The target is TsaE from Phycisphaerae, a protein involved in making the tRNA modification threonylcarbamoyladenosine. The site lies where its N-terminal strand meets its C-terminal helix and tail. All structures and binding outcomes here were computed, not measured.

Target sequence: MTLQIISQSLAETLSLGRRIGELARPGQVMALNGPLGAGKTQLVRGIAAGAGVADVSLVSSPTYVLLNIYEKSQHIAAAKTVYHLDAYRIASADQFAAAGFEELIEQDGLVVLEWAARVPELLPADVLTITGEVTGPQSRDWLLTAQGEHSQQLLMQLMSA

Starting nanobody, numbered sequentially along the chain: QVQLVESGGGLVQAGGSLRLSCAASGYTSSILIVGWFRQAPGKEREGVAAMNAGGTLFLYADSVKGRFTISRDKGKNTVYLQMDSLKPEDTATYYCAAATKPGGVDDMDHWGQGTQVTVSS

Predicted structure:
């Protein structure tokens, strides 16, 4: 199943992220693709908000640090930690594995991997792929493709909103 | 109460195009999701395409992505399925469906009568 989502503003991109973060089960892996300026980091800020991350102001691009961890709130029982990774500067899948990616996908948090097309061999069978396209100064098209049962269920739940 | 009536089905050669229409009437403001499903003989009914009332969410089956487009008119009382590059495996009865309650495409509560699409090789 493929879901196309039209966003006309930053606020709509943040709202989409919030819905994804609310609906994603613990252990959900998301592959986030698109050019620079597509709004990927803003979408992750929304996801962190919906997941119940304690401080969403900490969401930033992990391009230079590889991994950002946004800790779940201790005051929200259903909160999920968000692991935010970026493969933009990674030379190979082996370098990324050495950074501990495989251990992260076994955690009960949410994994968001930016520039995932650079390391497609590392993605699990159950993955939600999110591709952003710039369609105007404030407008974006988000293309969501689900592989696996849980990612398909998340995609179907997004239509109910 | 919502009523849905499909039209535009027919016989077409492979590679051809058809445009299905779904006219909605009744309490159409209650529609949250509208979509197209299909059922080939001897197969389970499957979702083809769906959209939300606001025109911001569009869902496609992988088998039709890039070939089929769901849309609606400005009045939002008619929903279309543009089917391009048709294949023999697209042969089925096509149903328009709507959800008037939260629950997604798995909880369609209003259905049309169906229109036949036959794609010859």

In the starting model, binder Thr56, Phe58 and Tyr60 paired through backbone hydrogen bonds with target Ile6, Gln4 and Thr2. Binder Ile33, Leu57 and Leu59 converged on target Met159 in the helix. Each round edited the current lead, initially this nanobody.

## Round 1: F58D+L59A

In CDR2, Phe58 lay against target Gln4 and Ile6, and Leu59 against target Met1, Leu3 and Met159. Predicted affinity fell sharply, and the edits were dropped. The variant could not be placed reliably. Stripping two large hydrophobic side chains probably cost too much packing, though their effects were not separated.

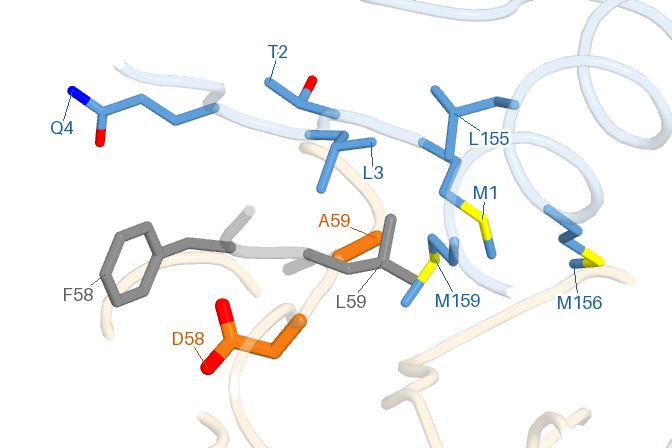
F58D+L59A near target Met1, Leu3, Gln4 and Met159, with old side chains gray, new ones orange and target residues blue. In every panel, a dashed line is a polar contact in that particular model; only those that persist from model to model count as bonds in the text.

## Round 2: T56M+G104H

Thr56 in CDR2 bonded to the backbone of target Ile6, while Gly104 in CDR3 grazed target Ser160. Predicted affinity was essentially unchanged, so the lead stood. Met56 kept the bond and packed against target Ile6 and Gln8. His104 met target Gln157, and both it and binder Gly103 hydrogen-bonded to Ser160. Binder Ile33 lost target Met159, perhaps offsetting these additions.

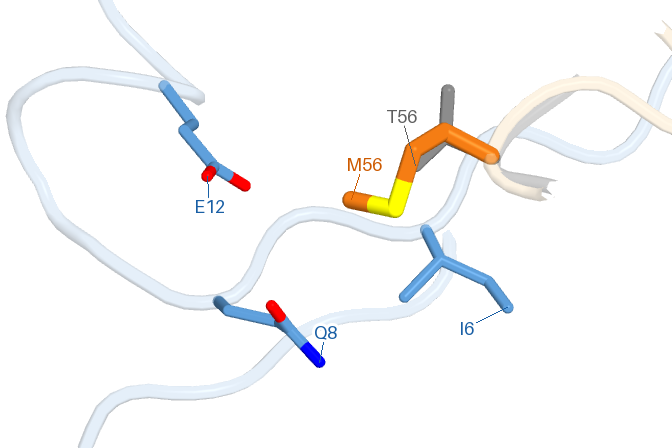
T56M beside target Ile6, Gln8 and Glu12.

## Round 3: G55N+L59R

Gly55 in CDR2 brushed target Ile6, and Leu59 sat between the target's strand and helix. The pair was expected to hurt affinity badly and was discarded. No dependable pose emerged. A charged arginine probably suited this nonpolar patch poorly, although losing glycine's flexibility may also have mattered.

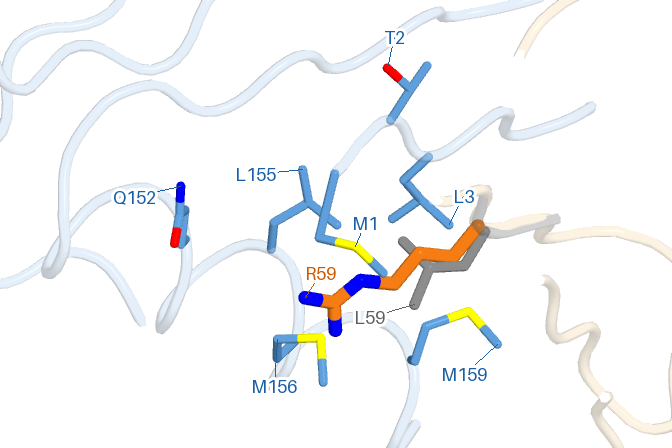
L59R laid onto the lead's pose, near target Met1, Leu3 and Met159.

## Round 4: L57V+V105I

Leu57 in CDR2 contacted target Ile5 and Met159, and Val105 in CDR3 contacted target Met156. Predicted affinity held steady, and neither edit was kept. Both positions retained their partners, Val57 added target Leu3, and binder Leu59 reached Met156. These conservative swaps apparently traded one adequate hydrophobic fit for another.

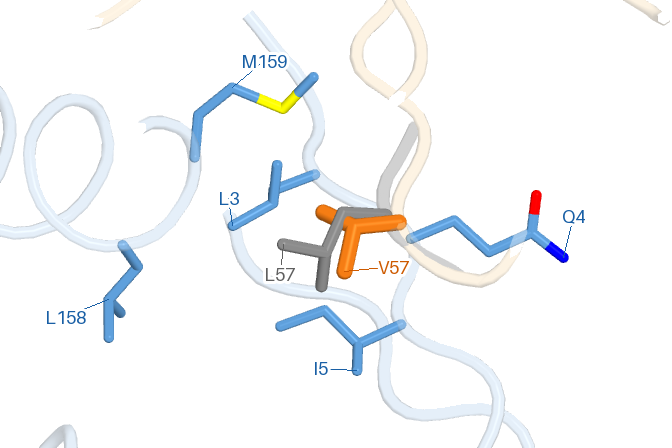
L57V among target Leu3, Ile5 and Met159.

## Round 5: L59M

This edit replaced only Leu59, the partner of target Met1, Leu3 and Met159. Predicted affinity decreased, and leucine stayed. The binding position became uncertain even though methionine is also nonpolar, suggesting that leucine's branched shape mattered here.

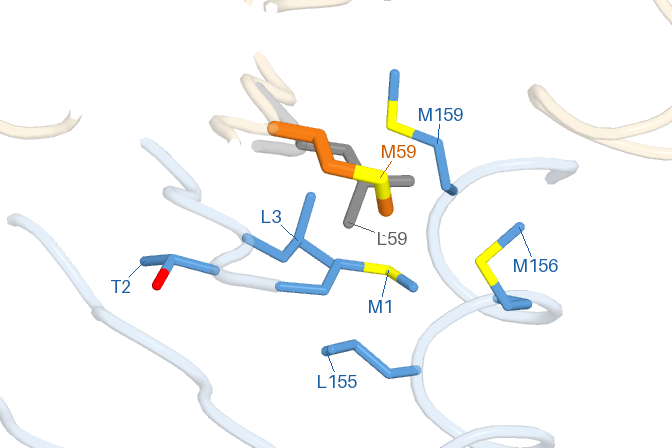
L59M near target Met1, Leu3, Met156 and Met159.

## Round 6: A50K+F58Q

Ala50 in CDR2 lightly touched target Met159, while Phe58 covered target Gln4 and Ile6. Together the edits were expected to reduce affinity greatly, and both were rejected. The complex could not be modelled with confidence. Lysine may have crowded the methionine, and glutamine lacked the ring's broad nonpolar face.

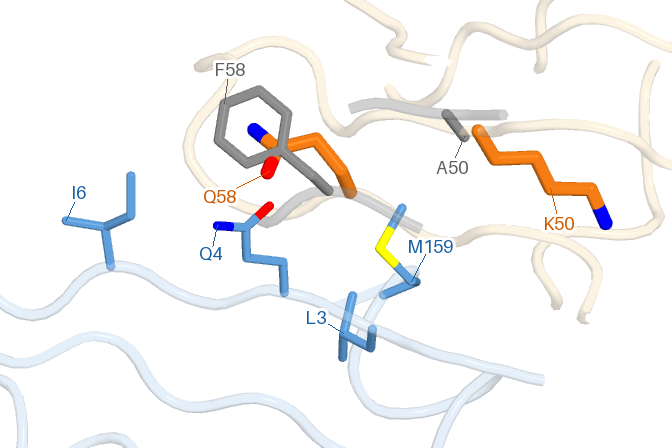
A50K+F58Q near target Leu3, Gln4, Ile6 and Met159.

## Round 7: I33Y+A50S

Ile33 in CDR1 rested on target Met159, which Ala50 just reached. Predicted affinity fell, leaving the lead in place. With no trustworthy pose, the cause was unclear, but added bulk or hydroxyl groups may have suited the methionine's surroundings poorly.

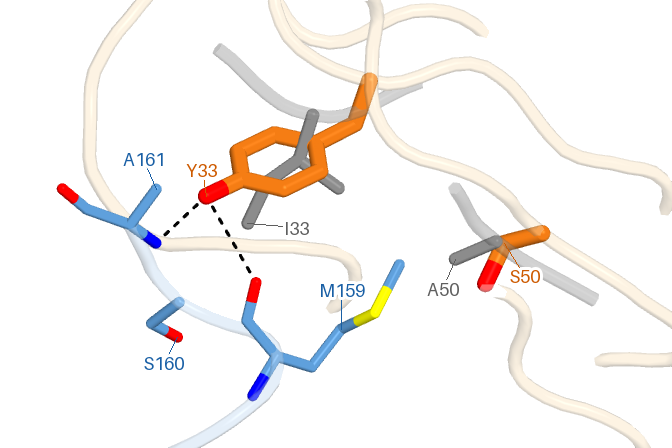
I33Y+A50S beside target Met159, Ser160 and Ala161.

## Round 8: L32K+I33L

In CDR1, Leu32 had no steady target partner, while Ile33 leaned on target Met159. Predicted affinity rose, and this variant became the current lead. Lys32 packed against target Ala161, while Leu33 only skimmed Met159 and Ala161. Binder Gly103 gained a backbone hydrogen bond to Ala161, and binder Leu59 reached target Met156. The pair probably secured the target's tail, where lysine could also complement a free terminal carboxylate.

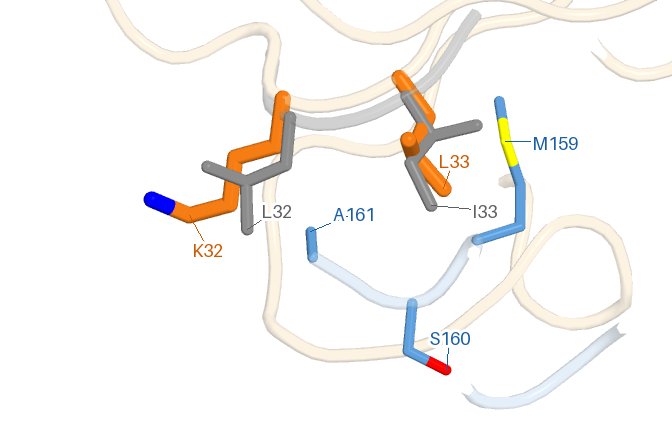
L32K+I33L beside target Met159, Ser160 and Ala161.

## Round 9: G103A

Gly103 in CDR3 made the backbone bond to target Ala161. Alanine was expected to hurt affinity and was not adopted. The bond vanished, leaving Ala103 in faint contact with target Ser160. Binder Lys32 also lost Ala161, although Leu33 settled onto target Met159. Holding the tail probably required glycine's small size or backbone freedom.

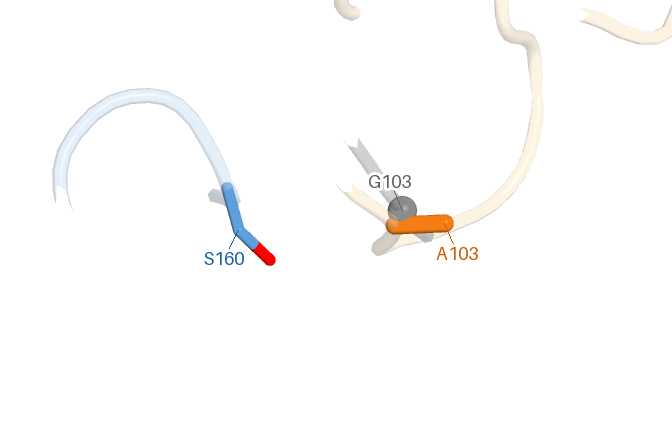
G103A beside target Ser160.

## Round 10: G55D+F58V

Gly55 lay at the edge of target Ile6, while Phe58 packed against it and bonded to target Gln4. Predicted affinity decreased steeply, and the lead was retained. No reliable placement was found. Valine may have covered too little of the strand, or aspartate may have strained the CDR2 turn.

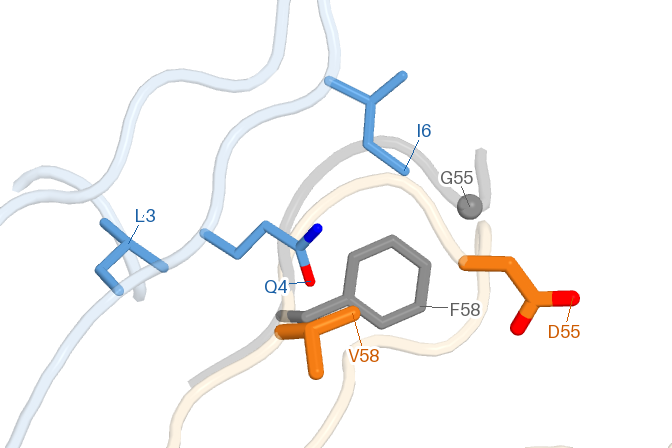
G55D+F58V near target Leu3, Gln4 and Ile6.

## Round 11: L57M

Leu57 bridged target Ile5 in the strand and Met159 in the helix. Predicted affinity increased greatly, making this the current lead. Met57 had the same partners, so the contacts alone did not explain the gain. Its longer, unbranched side chain may have fitted between them better than leucine or valine.

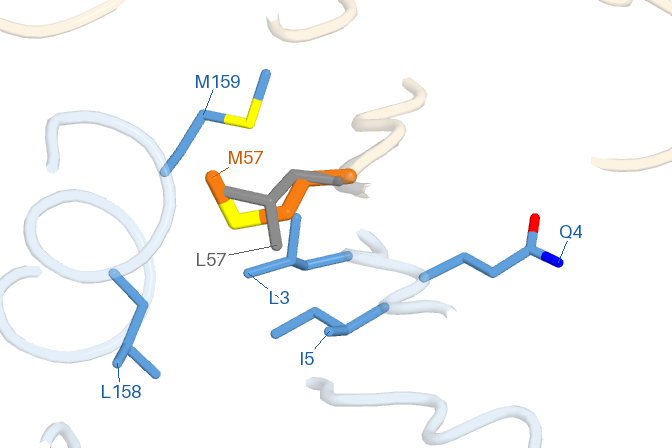
L57M among target Leu3, Ile5, Leu158 and Met159.

## Round 12: S29F+G54A

Neither Ser29 in CDR1 nor Gly54 in CDR2 touched the target consistently. Predicted affinity stayed level, and the pair was set aside. The replacements made no steady contacts either, which probably explained the lack of effect.

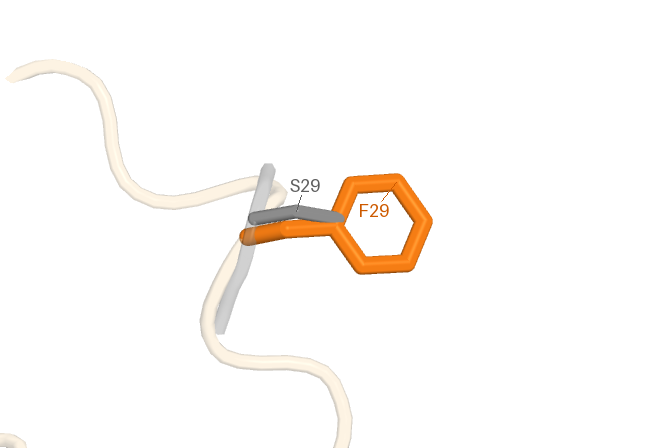
S29F, with no target residue close enough to be drawn.

## Round 13: S29F+A99L

Like Ser29, Ala99 in CDR3 had no steady target contact. This pair was expected to enhance affinity, and both edits entered the current lead. Phe29 remained off the target, while Leu99 grazed target Ala161, too little to explain the gain clearly. Round 12 hinted that A99L mattered more, perhaps by supporting the loops around the tail, but neither edit was tested alone.

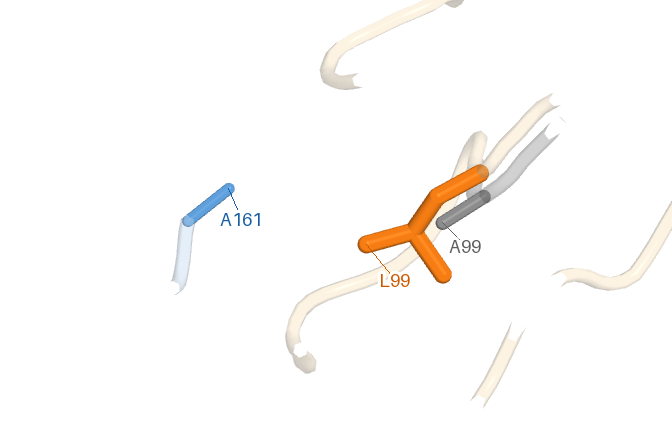
A99L beside target Ala161.

## Round 14: L33R+G104E

Leu33 now packed against target Ala161, and Gly104 brushed target Ser160. Predicted affinity fell a long way, so both edits were abandoned. Arg33 lay against target Met159 and Glu104 made a backbone hydrogen bond with Ser160, but binder Lys32 and Gly103 both lost Ala161. As in round 9, releasing the tail probably outweighed the new contacts.

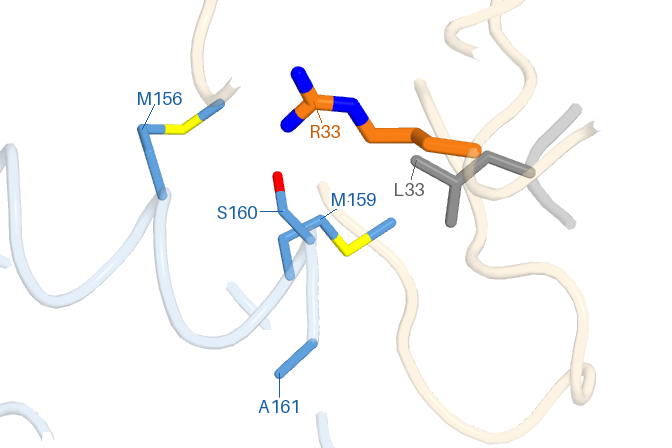
L33R near target Met156, Met159, Ser160 and Ala161.

## Round 15: N52G

Asn52 in CDR2 made only slight contact with target Met159. Glycine was expected to reduce affinity, and asparagine was kept. That slight contact persisted, so the interface offered no explanation. Asparagine may have helped hold the loop in shape.

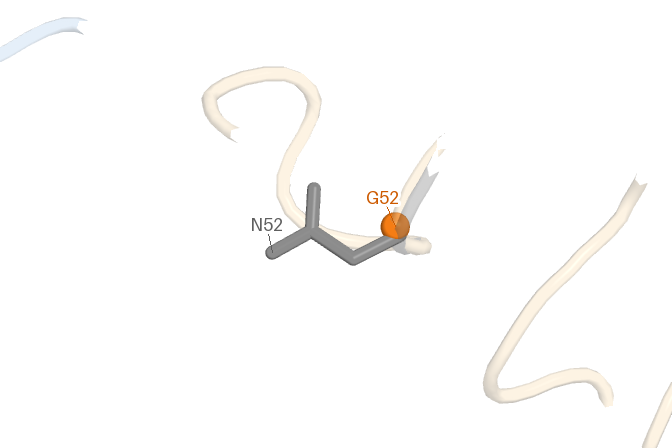
N52G, with no target residue near enough to be shown.

## Round 16: V105F

Val105 rested on target Met156. Predicted affinity barely moved, and the lead stood. Phe105 kept Met156 and added target Met1, while binder Leu33 lost target Ala161, possibly cancelling any benefit.

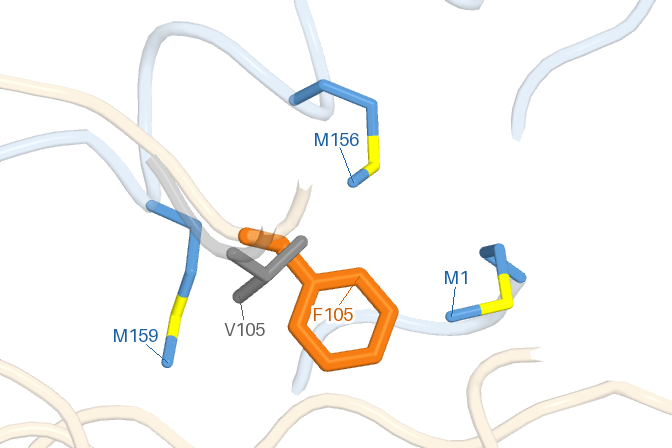
V105F beside target Met1, Met156 and Met159.

## What the predictions favored

The best design carried S29F+L32K+I33L+L57M+A99L, with a confidently modelled interface and much higher predicted affinity than the start.

Final sequence: QVQLVESGGGLVQAGGSLRLSCAASGYTFSIKLVGWFRQAPGKEREGVAAMNAGGTMFLYADSVKGRFTISRDKGKNTVYLQMDSLKPEDTATYYCAALTKPGGVDDMDHWGQGTQVTVSS

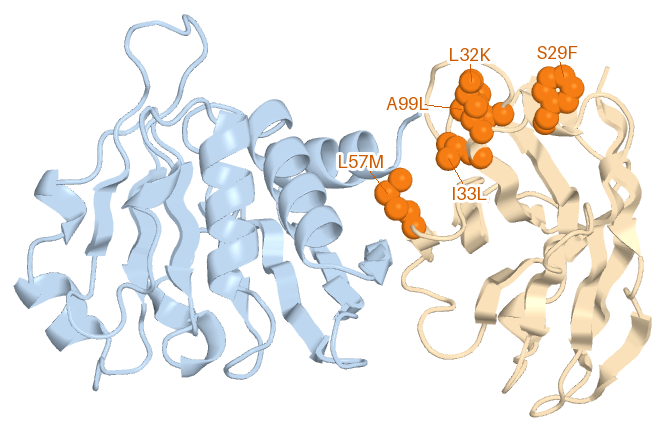
The final complex, with the target pale blue, the binder pale orange and side chains changed from the start as orange spheres.

The predictions favored backbone pairing with the target's first strand through binder Thr56, Phe58 and Tyr60, flanked by framework Asp62 and Lys65 on target Met1 and Thr2. Nonpolar side chains completed this core: flexible Met57 between target Ile5 and Met159, aromatic Phe58 over target Gln4 and Ile6, and branched Leu59 against target Met1, Leu3, Met156 and Met159. At the tail, they favored binder Lys32, Leu33 and Gly103 holding target Ala161, with Leu99 nearby. Binder position 105 tolerated several hydrophobic shapes.

They disfavored replacing binder Leu59, Gly103 or Asn52. Edits at binder Phe58, Gly55 and Ala50, and tyrosine or arginine at 33, also lowered predicted affinity, though all were tested only in pairs. Extra contacts alone did not reliably help, and the largest predicted gain came from a new side-chain shape against the same partners.